The target is a PH domain-containing protein from Sphingobacteriaceae.

Target sequence: MRANLTREDFEEWLFAMSEKLEEFTNFFEQETSKKLSYSPQSIDDVEEWLLVKFSSTEEILKAEHQYTLDLVSRYIGETFRENLRGKWDIDLEHEKDIYYHLPVVVADKGSRPIAPYPLITASVNKRGGSYIGAVLNHALRGGN

Starting minibinder: MIDVNKLSKEEKIKVLKIIKEHSDKKEMFQSAIDILEKADDDDELPADEAFFHIYTYGLKELNQ

Predicted complex (target, then binder):
């Protein structure tokens, strides 16, 4: 665990975004025969796949899944960023913030950040199949 | 095993308070508790996100 995550580490993470997004979307198409489009429907497809792949929160915490979860987080976050016309950001200063050290998307100045990784864990815990899509639709209506 | 999906808001808050007592990141847990305490019936999505995120964080701490 990196207790000393830096702004440079985050910028390197962002620099890899296009490559990692392509890696995930190609993998997903090969795995499911579905082409991802950064749309609400594609979010539902990814969420359905998540629930098949991860039976519990304990499963997603295993070290062997961390790379895959990074890819999914990038895809979900980029879908939110594109649909909400937001920006990627990170909090490196406020240790009490629940999203401390997590990449987030901020839609409007002053809006509550949207953290993709917590959306995945909430989805896997709830297992309803429509949670992440509901969050996106709520944000599109101006909610937060 | 506890089914955290069936907990009421008050029960979720109790769970987080217990985990907070054993965490090195007590203020982060308090921030989540504050979010749950402020949530009304129409804020279920953000309240659930905060709860499951910080609950998952707590499970990760226990595994270290």

All structures and binding effects described here are predicted by computation, not measured in a laboratory.

## Round 1: M28Q + K60I

M28Q + K60I is a probable impairment of binding. In the parent, at this stage the starting design, M28 of helix 2 rests against target I98, and K60 of helix 3 against target M1 and L61. The variant has no reliable pose. Polar glutamine may suit I98 less well than methionine does, but either replacement could be responsible.

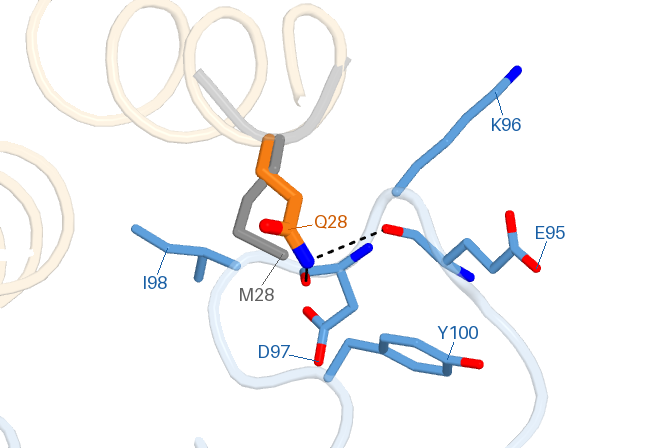
M28Q beside target E95, K96, D97, I98 and Y100, with the old side chain gray, the new one orange and target residues blue. Each close-up shows one of several predicted models, with close polar atoms joined by dashes; a bond that most other predictions lack is treated as absent in the text.

## Round 2: E21D + E49D

After E21D + E49D, predicted affinity is about level with the parent, which is retained. Binder position 21 makes no lasting contact in either form. In helix 3, D49 preserves the glutamate's hydrogen bond to target Y99 and its packing against P118 and L119, adding a salt bridge to R112 and a backbone hydrogen bond to Y131. Losses elsewhere, including the bond from binder H53 to the target I98 backbone, may offset these gains.

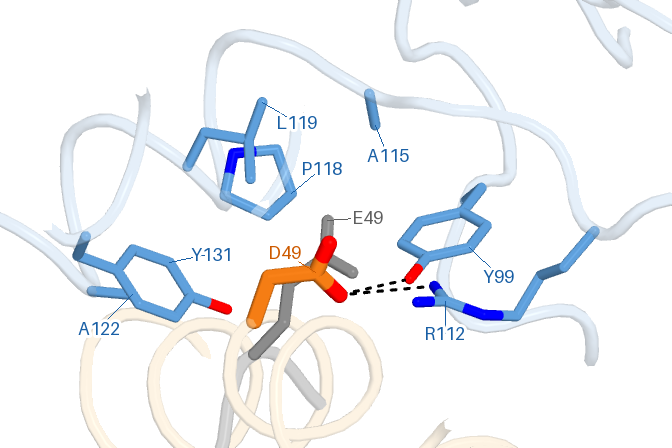
E49D with target Y99, R112, A115, P118, L119, A122 and Y131.

## Round 3: A32I + F52D

With A32I + F52D, predicted binding gets much worse. The parent's A32, in helix 2, only grazes target I98, while F52, in helix 3, lies across target A122, N125 and K126. No dependable pose emerges. Exchanging a broad ring for a small charged group plausibly costs packing, though added bulk at 32 may also matter.

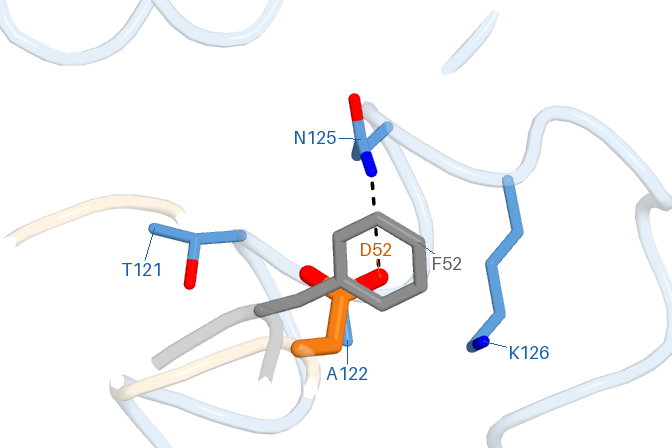
F52D with target T121, A122, N125 and K126.

## Round 4: I35D + H53L

Versus the parent, I35D + H53L is probably a far weaker binder. Both original residues meet target I98: I35 packs against it from helix 2, and H53 hydrogen-bonds to its backbone from helix 3 while also touching target Y99 and P118. Aspartate brings charge to a nonpolar contact, and leucine's side chain cannot hydrogen-bond. With the pose uncertain, both explanations remain open.

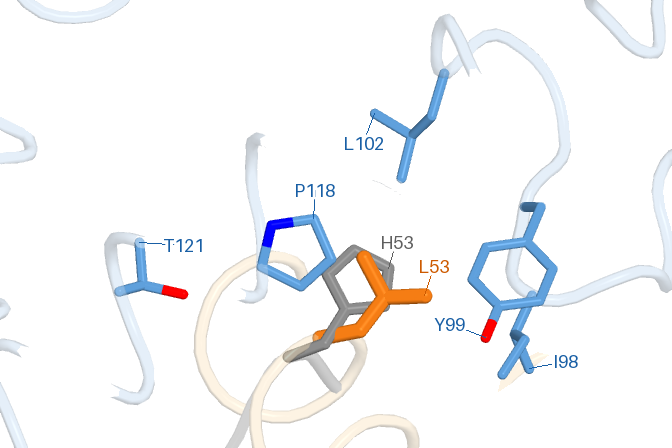
H53L with target I98, Y99, L102, P118 and T121.

## Round 5: E49K + H53L

Against the target, E49K + H53L is predicted to perform worse than the parent. It cannot be placed with confidence. Besides removing the histidine's hydrogen bond, it reverses the charge of the binder residue that bonds to target Y99. Lysine could be repelled by nearby target R112, but neither replacement is tested alone.

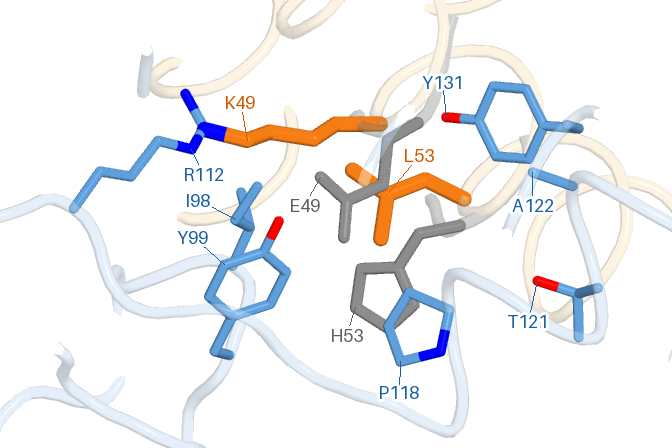
E49K + H53L, laid onto the parent's pose, with target I98, Y99, R112, P118, T121, A122 and Y131.

## Round 6: V4D + L45T

Consider V4D + L45T, which is expected to worsen binding. Binder V4, in the opening loop, merely brushes target N125. L45, in helix 3, packs against target Y131, A134, V135 and H138, and its backbone hydrogen-bonds to Y131. The variant's pose is unresolved. Threonine may be too short and polar for this patch, although V4D could contribute.

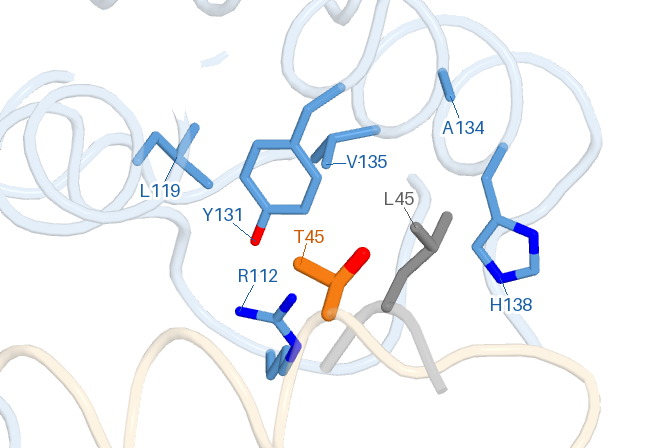
L45T with target R112, L119, Y131, A134, V135 and H138.

## Round 7: A32F

A32F on its own is a probable severe impairment. The binder's alanine makes only glancing contact with target I98, yet a ring in its place leaves no credible pose. The site probably lacks room, either against the target or within the binder's fold, so A32I may have contributed to the loss in round 3.

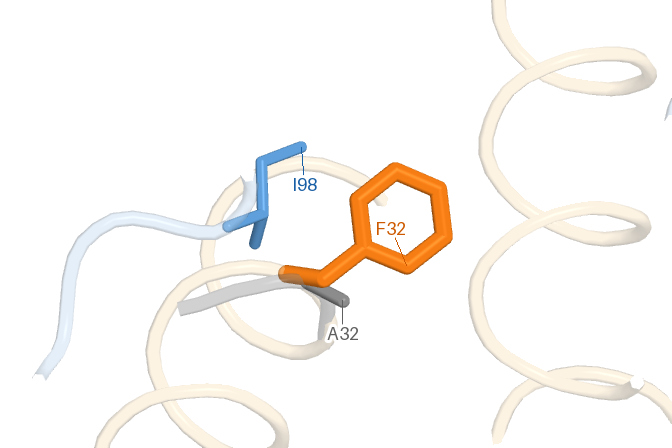
A32F, laid onto the parent's pose, with target I98.

## Round 8: M28A + A50N

After M28A + A50N, the binder is predicted to lose much of its affinity relative to the parent. Alanine lacks the reach that lets M28 cover target I98, while asparagine adds polar bulk where A50, in helix 3, just skims the same residue. Either could upset the fit, and no firm pose is available to distinguish them.

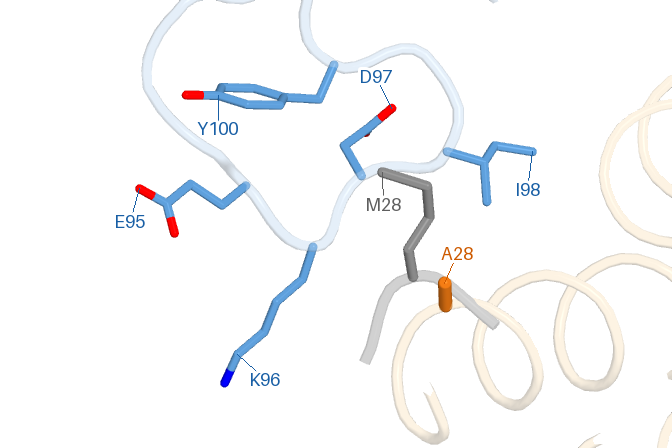
M28A with target E95, K96, D97, I98 and Y100.

## Round 9: I35V

When it comes to I35V, modelled binding gets far worse. Valine is still nonpolar and branched, only a carbon smaller than the isoleucine that meets target I98, yet the pose becomes unreliable. Close packing there or within the binder may need the full side chain, but the contacts do not explain so large an effect.

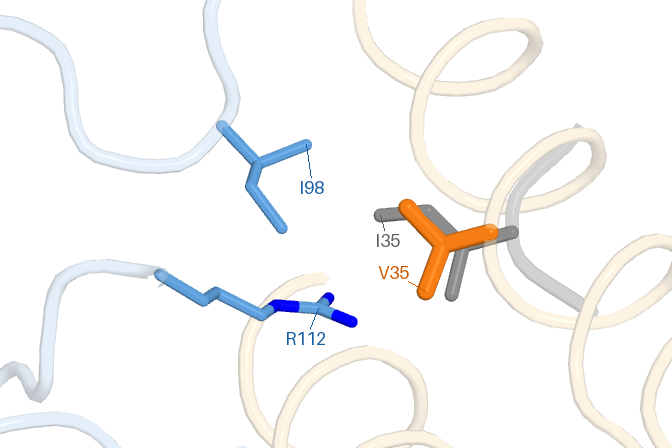
I35V with target I98 and R112.

## Round 10: K60Q

Compared with the parent, K60Q is probably the stronger binder. It becomes the new parent. Glutamine keeps the lysine's contact with target L61 and gives up that with target M1. Removing a charge beside a nonpolar residue may help, though the contacts show no clear gain. Isoleucine also removed that charge in round 1, but M28Q obscures its effect.

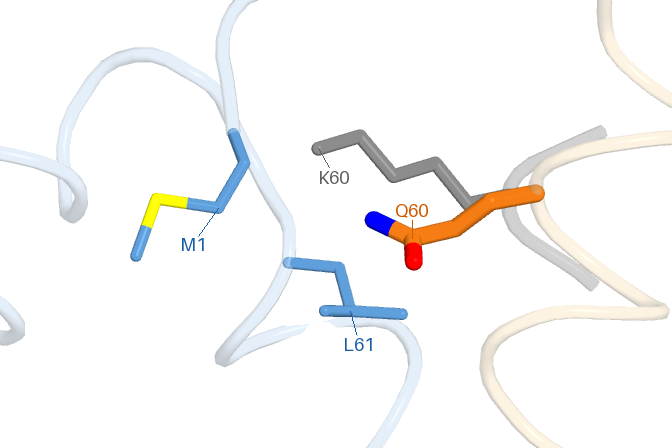
K60Q with target M1 and L61.

## Round 11: N5S + S31T

N5S + S31T is predicted to outperform the parent and is carried forward. In the binder's opening loop, S5 loses the asparagine's hydrogen bond to the target N125 backbone. In helix 2, T31 keeps the serine's bond to the target K96 backbone and adds packing against I98. Threonine's extra methyl group is a plausible source of the gain, though the pair cannot be separated.

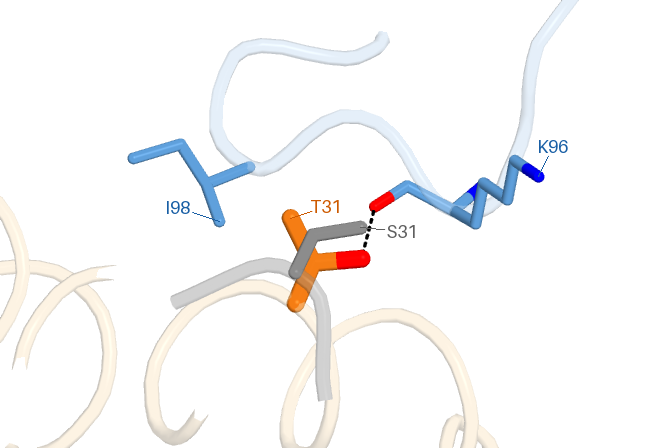
S31T with target K96 and I98.

## Round 12: F52S

Next comes F52S, which is expected to weaken binding sharply. Serine hydrogen-bonds to target T121 and the backbone of P118 and A122, but loses the ring's packing against N125 and K126. Polar groups must shed water to form such bonds, which apparently cannot repay the lost surface coverage. The same loss would fit F52D in round 3.

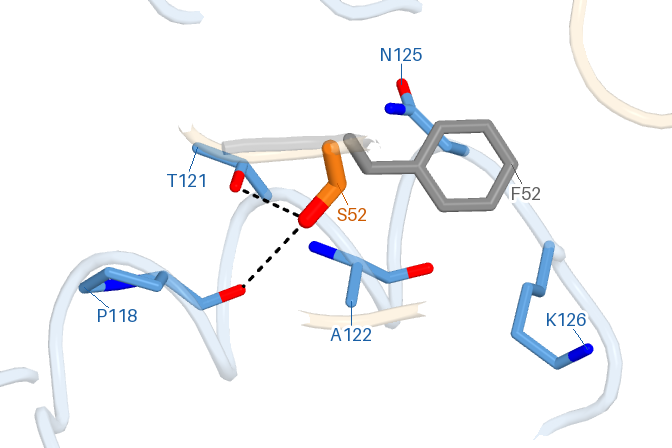
F52S with target P118, T121, A122, N125 and K126.

## Round 13: D24K + P46L

D24K + P46L is a probable improvement in binding, and both replacements join the parent. Binder loop position 24 has no persistent target contact before or after. In helix 3, L46 lies against target R112 as proline did, and binder E49 gains packing against target Y99. Leucine may settle the helix more favorably, or the charge reversal may act at a distance; the contacts leave this open.

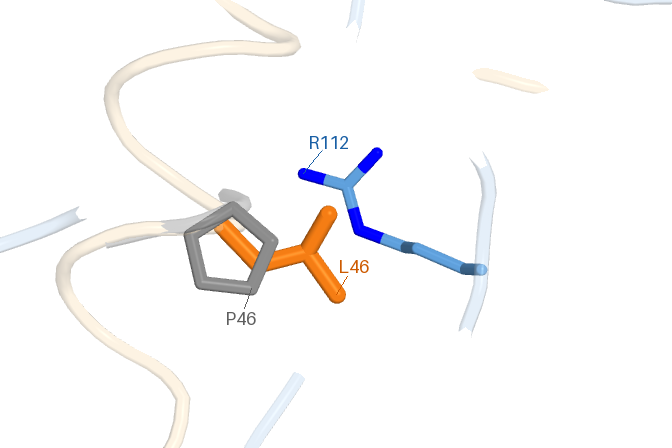
P46L with target R112.

## Round 14: T31M + T56V

After T31M + T56V, computed affinity falls below that of the parent. M31 touches target D97 and I98 but loses the hydrogen bond to the K96 backbone. In helix 3, V56 retains target L61 while losing T57 and T121. Contacts shift elsewhere too, with binder D48 and F52 no longer packing against target K126. Both replacements remove a hydroxyl, and either could account for the decline.

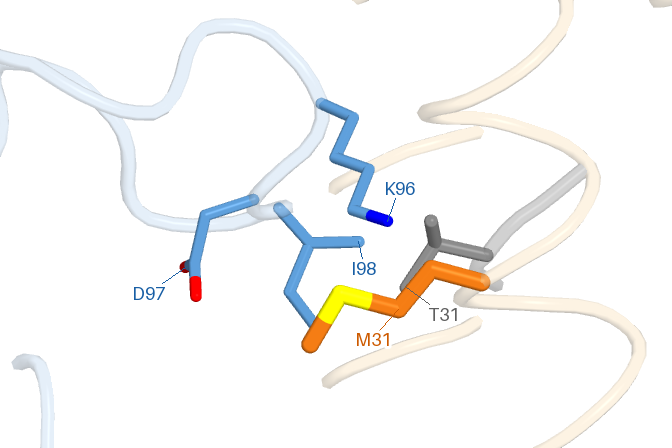
T31M with target K96, D97 and I98.

## Round 15: D48N

With D48N, predicted binding gets much worse. The parent's D48, in helix 3, packs against target K126 and forms a salt bridge with it. Neutral asparagine only brushes K126 and Y131, and binder I54 and T56 lose contact with target I98 and T57, respectively. Since the two side chains are so alike in size, the negative charge is probably what matters.

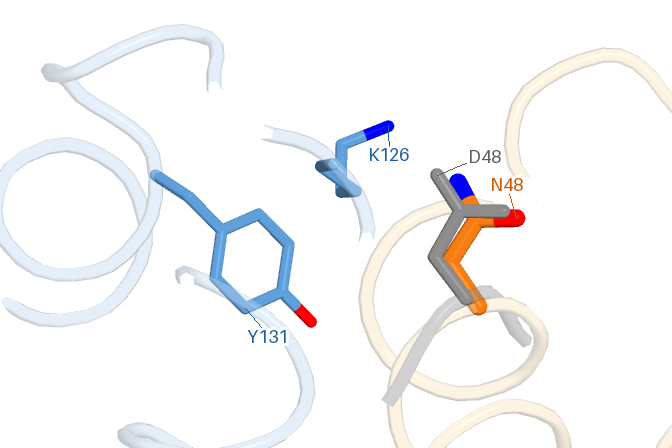
D48N with target K126 and Y131.

## Round 16: E27R + A32D

Relative to the parent, E27R + A32D is probably a much weaker binder. E27, in helix 2, lies against target K96, where arginine would bring like charges together. Aspartate at binder position 32 adds size and charge beside target I98. Without a trustworthy pose neither can be singled out, though every variant enlarging A32 has fared badly.

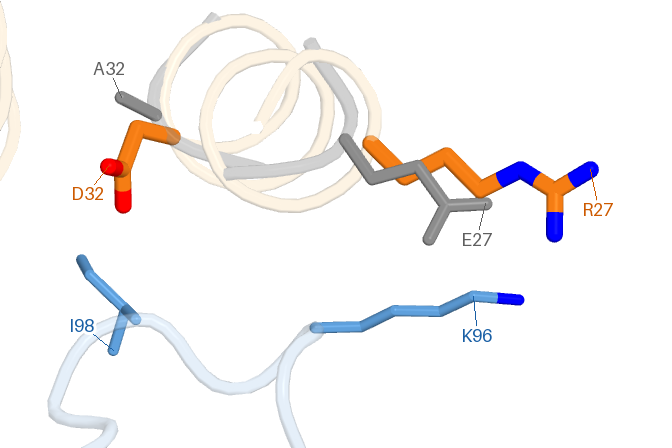
E27R + A32D with target K96 and I98.

## Round 17: L45I

Against the target, L45I is predicted to do worse than the parent, which stays. Isoleucine keeps the backbone hydrogen bond and packing with target Y131 but loses A134, V135 and H138. Branching closer to the backbone, as threonine also does, seems to shorten its reach across this patch.

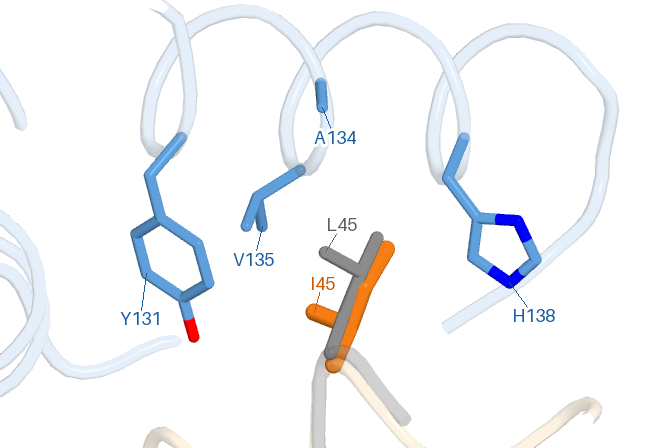
L45I with target Y131, A134, V135 and H138.

## What the target wants

The best design carries N5S + D24K + S31T + P46L + K60Q. It is predicted to bind far better than the start, with a confidently modelled interface.

Final sequence: MIDVSKLSKEEKIKVLKIIKEHSKKKEMFQTAIDILEKADDDDELLADEAFFHIYTYGLQELNQ

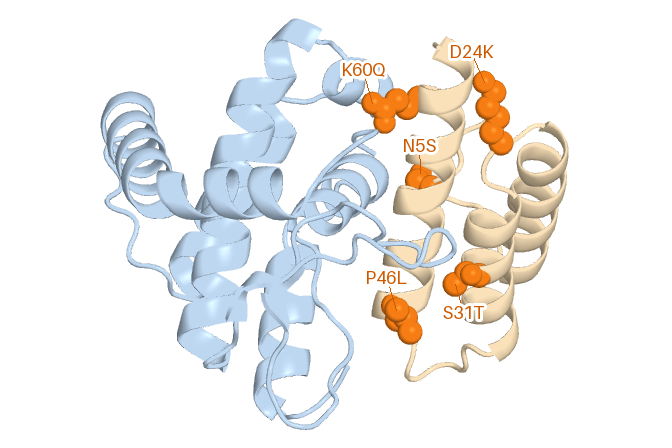
The final complex, with the target pale blue, the binder pale orange and side chains that differ from the start as orange spheres.

Along binder helix 3, the predictions favor leucine at 45 for the target's Y131, A134, V135 and H138 patch, a negative charge at 48 for target K126, and a broad ring at 52 over target A122, N125 and K126. Position 49 appears to accept either acid near target Y99 and R112. Neutral glutamine at 60 is preferred to lysine beside target L61. L46, H53 and T56 also belong to the favored interface, though none is tested alone.

In helix 2, the predictions favor a close fit around target I98, with alanine at 32 and isoleucine at 35, although the latter is not a steady contact in the final model. On evidence from paired replacements, they also favor methionine at 28 and threonine at 31, which combines packing on target I98 with a hydrogen bond to the K96 backbone.

They argue against enlarging binder A32, shortening I35, neutralizing D48, moving the branch of L45 or trading the F52 ring for small polar groups. More tentatively, they discourage positive charges facing target K96 or R112.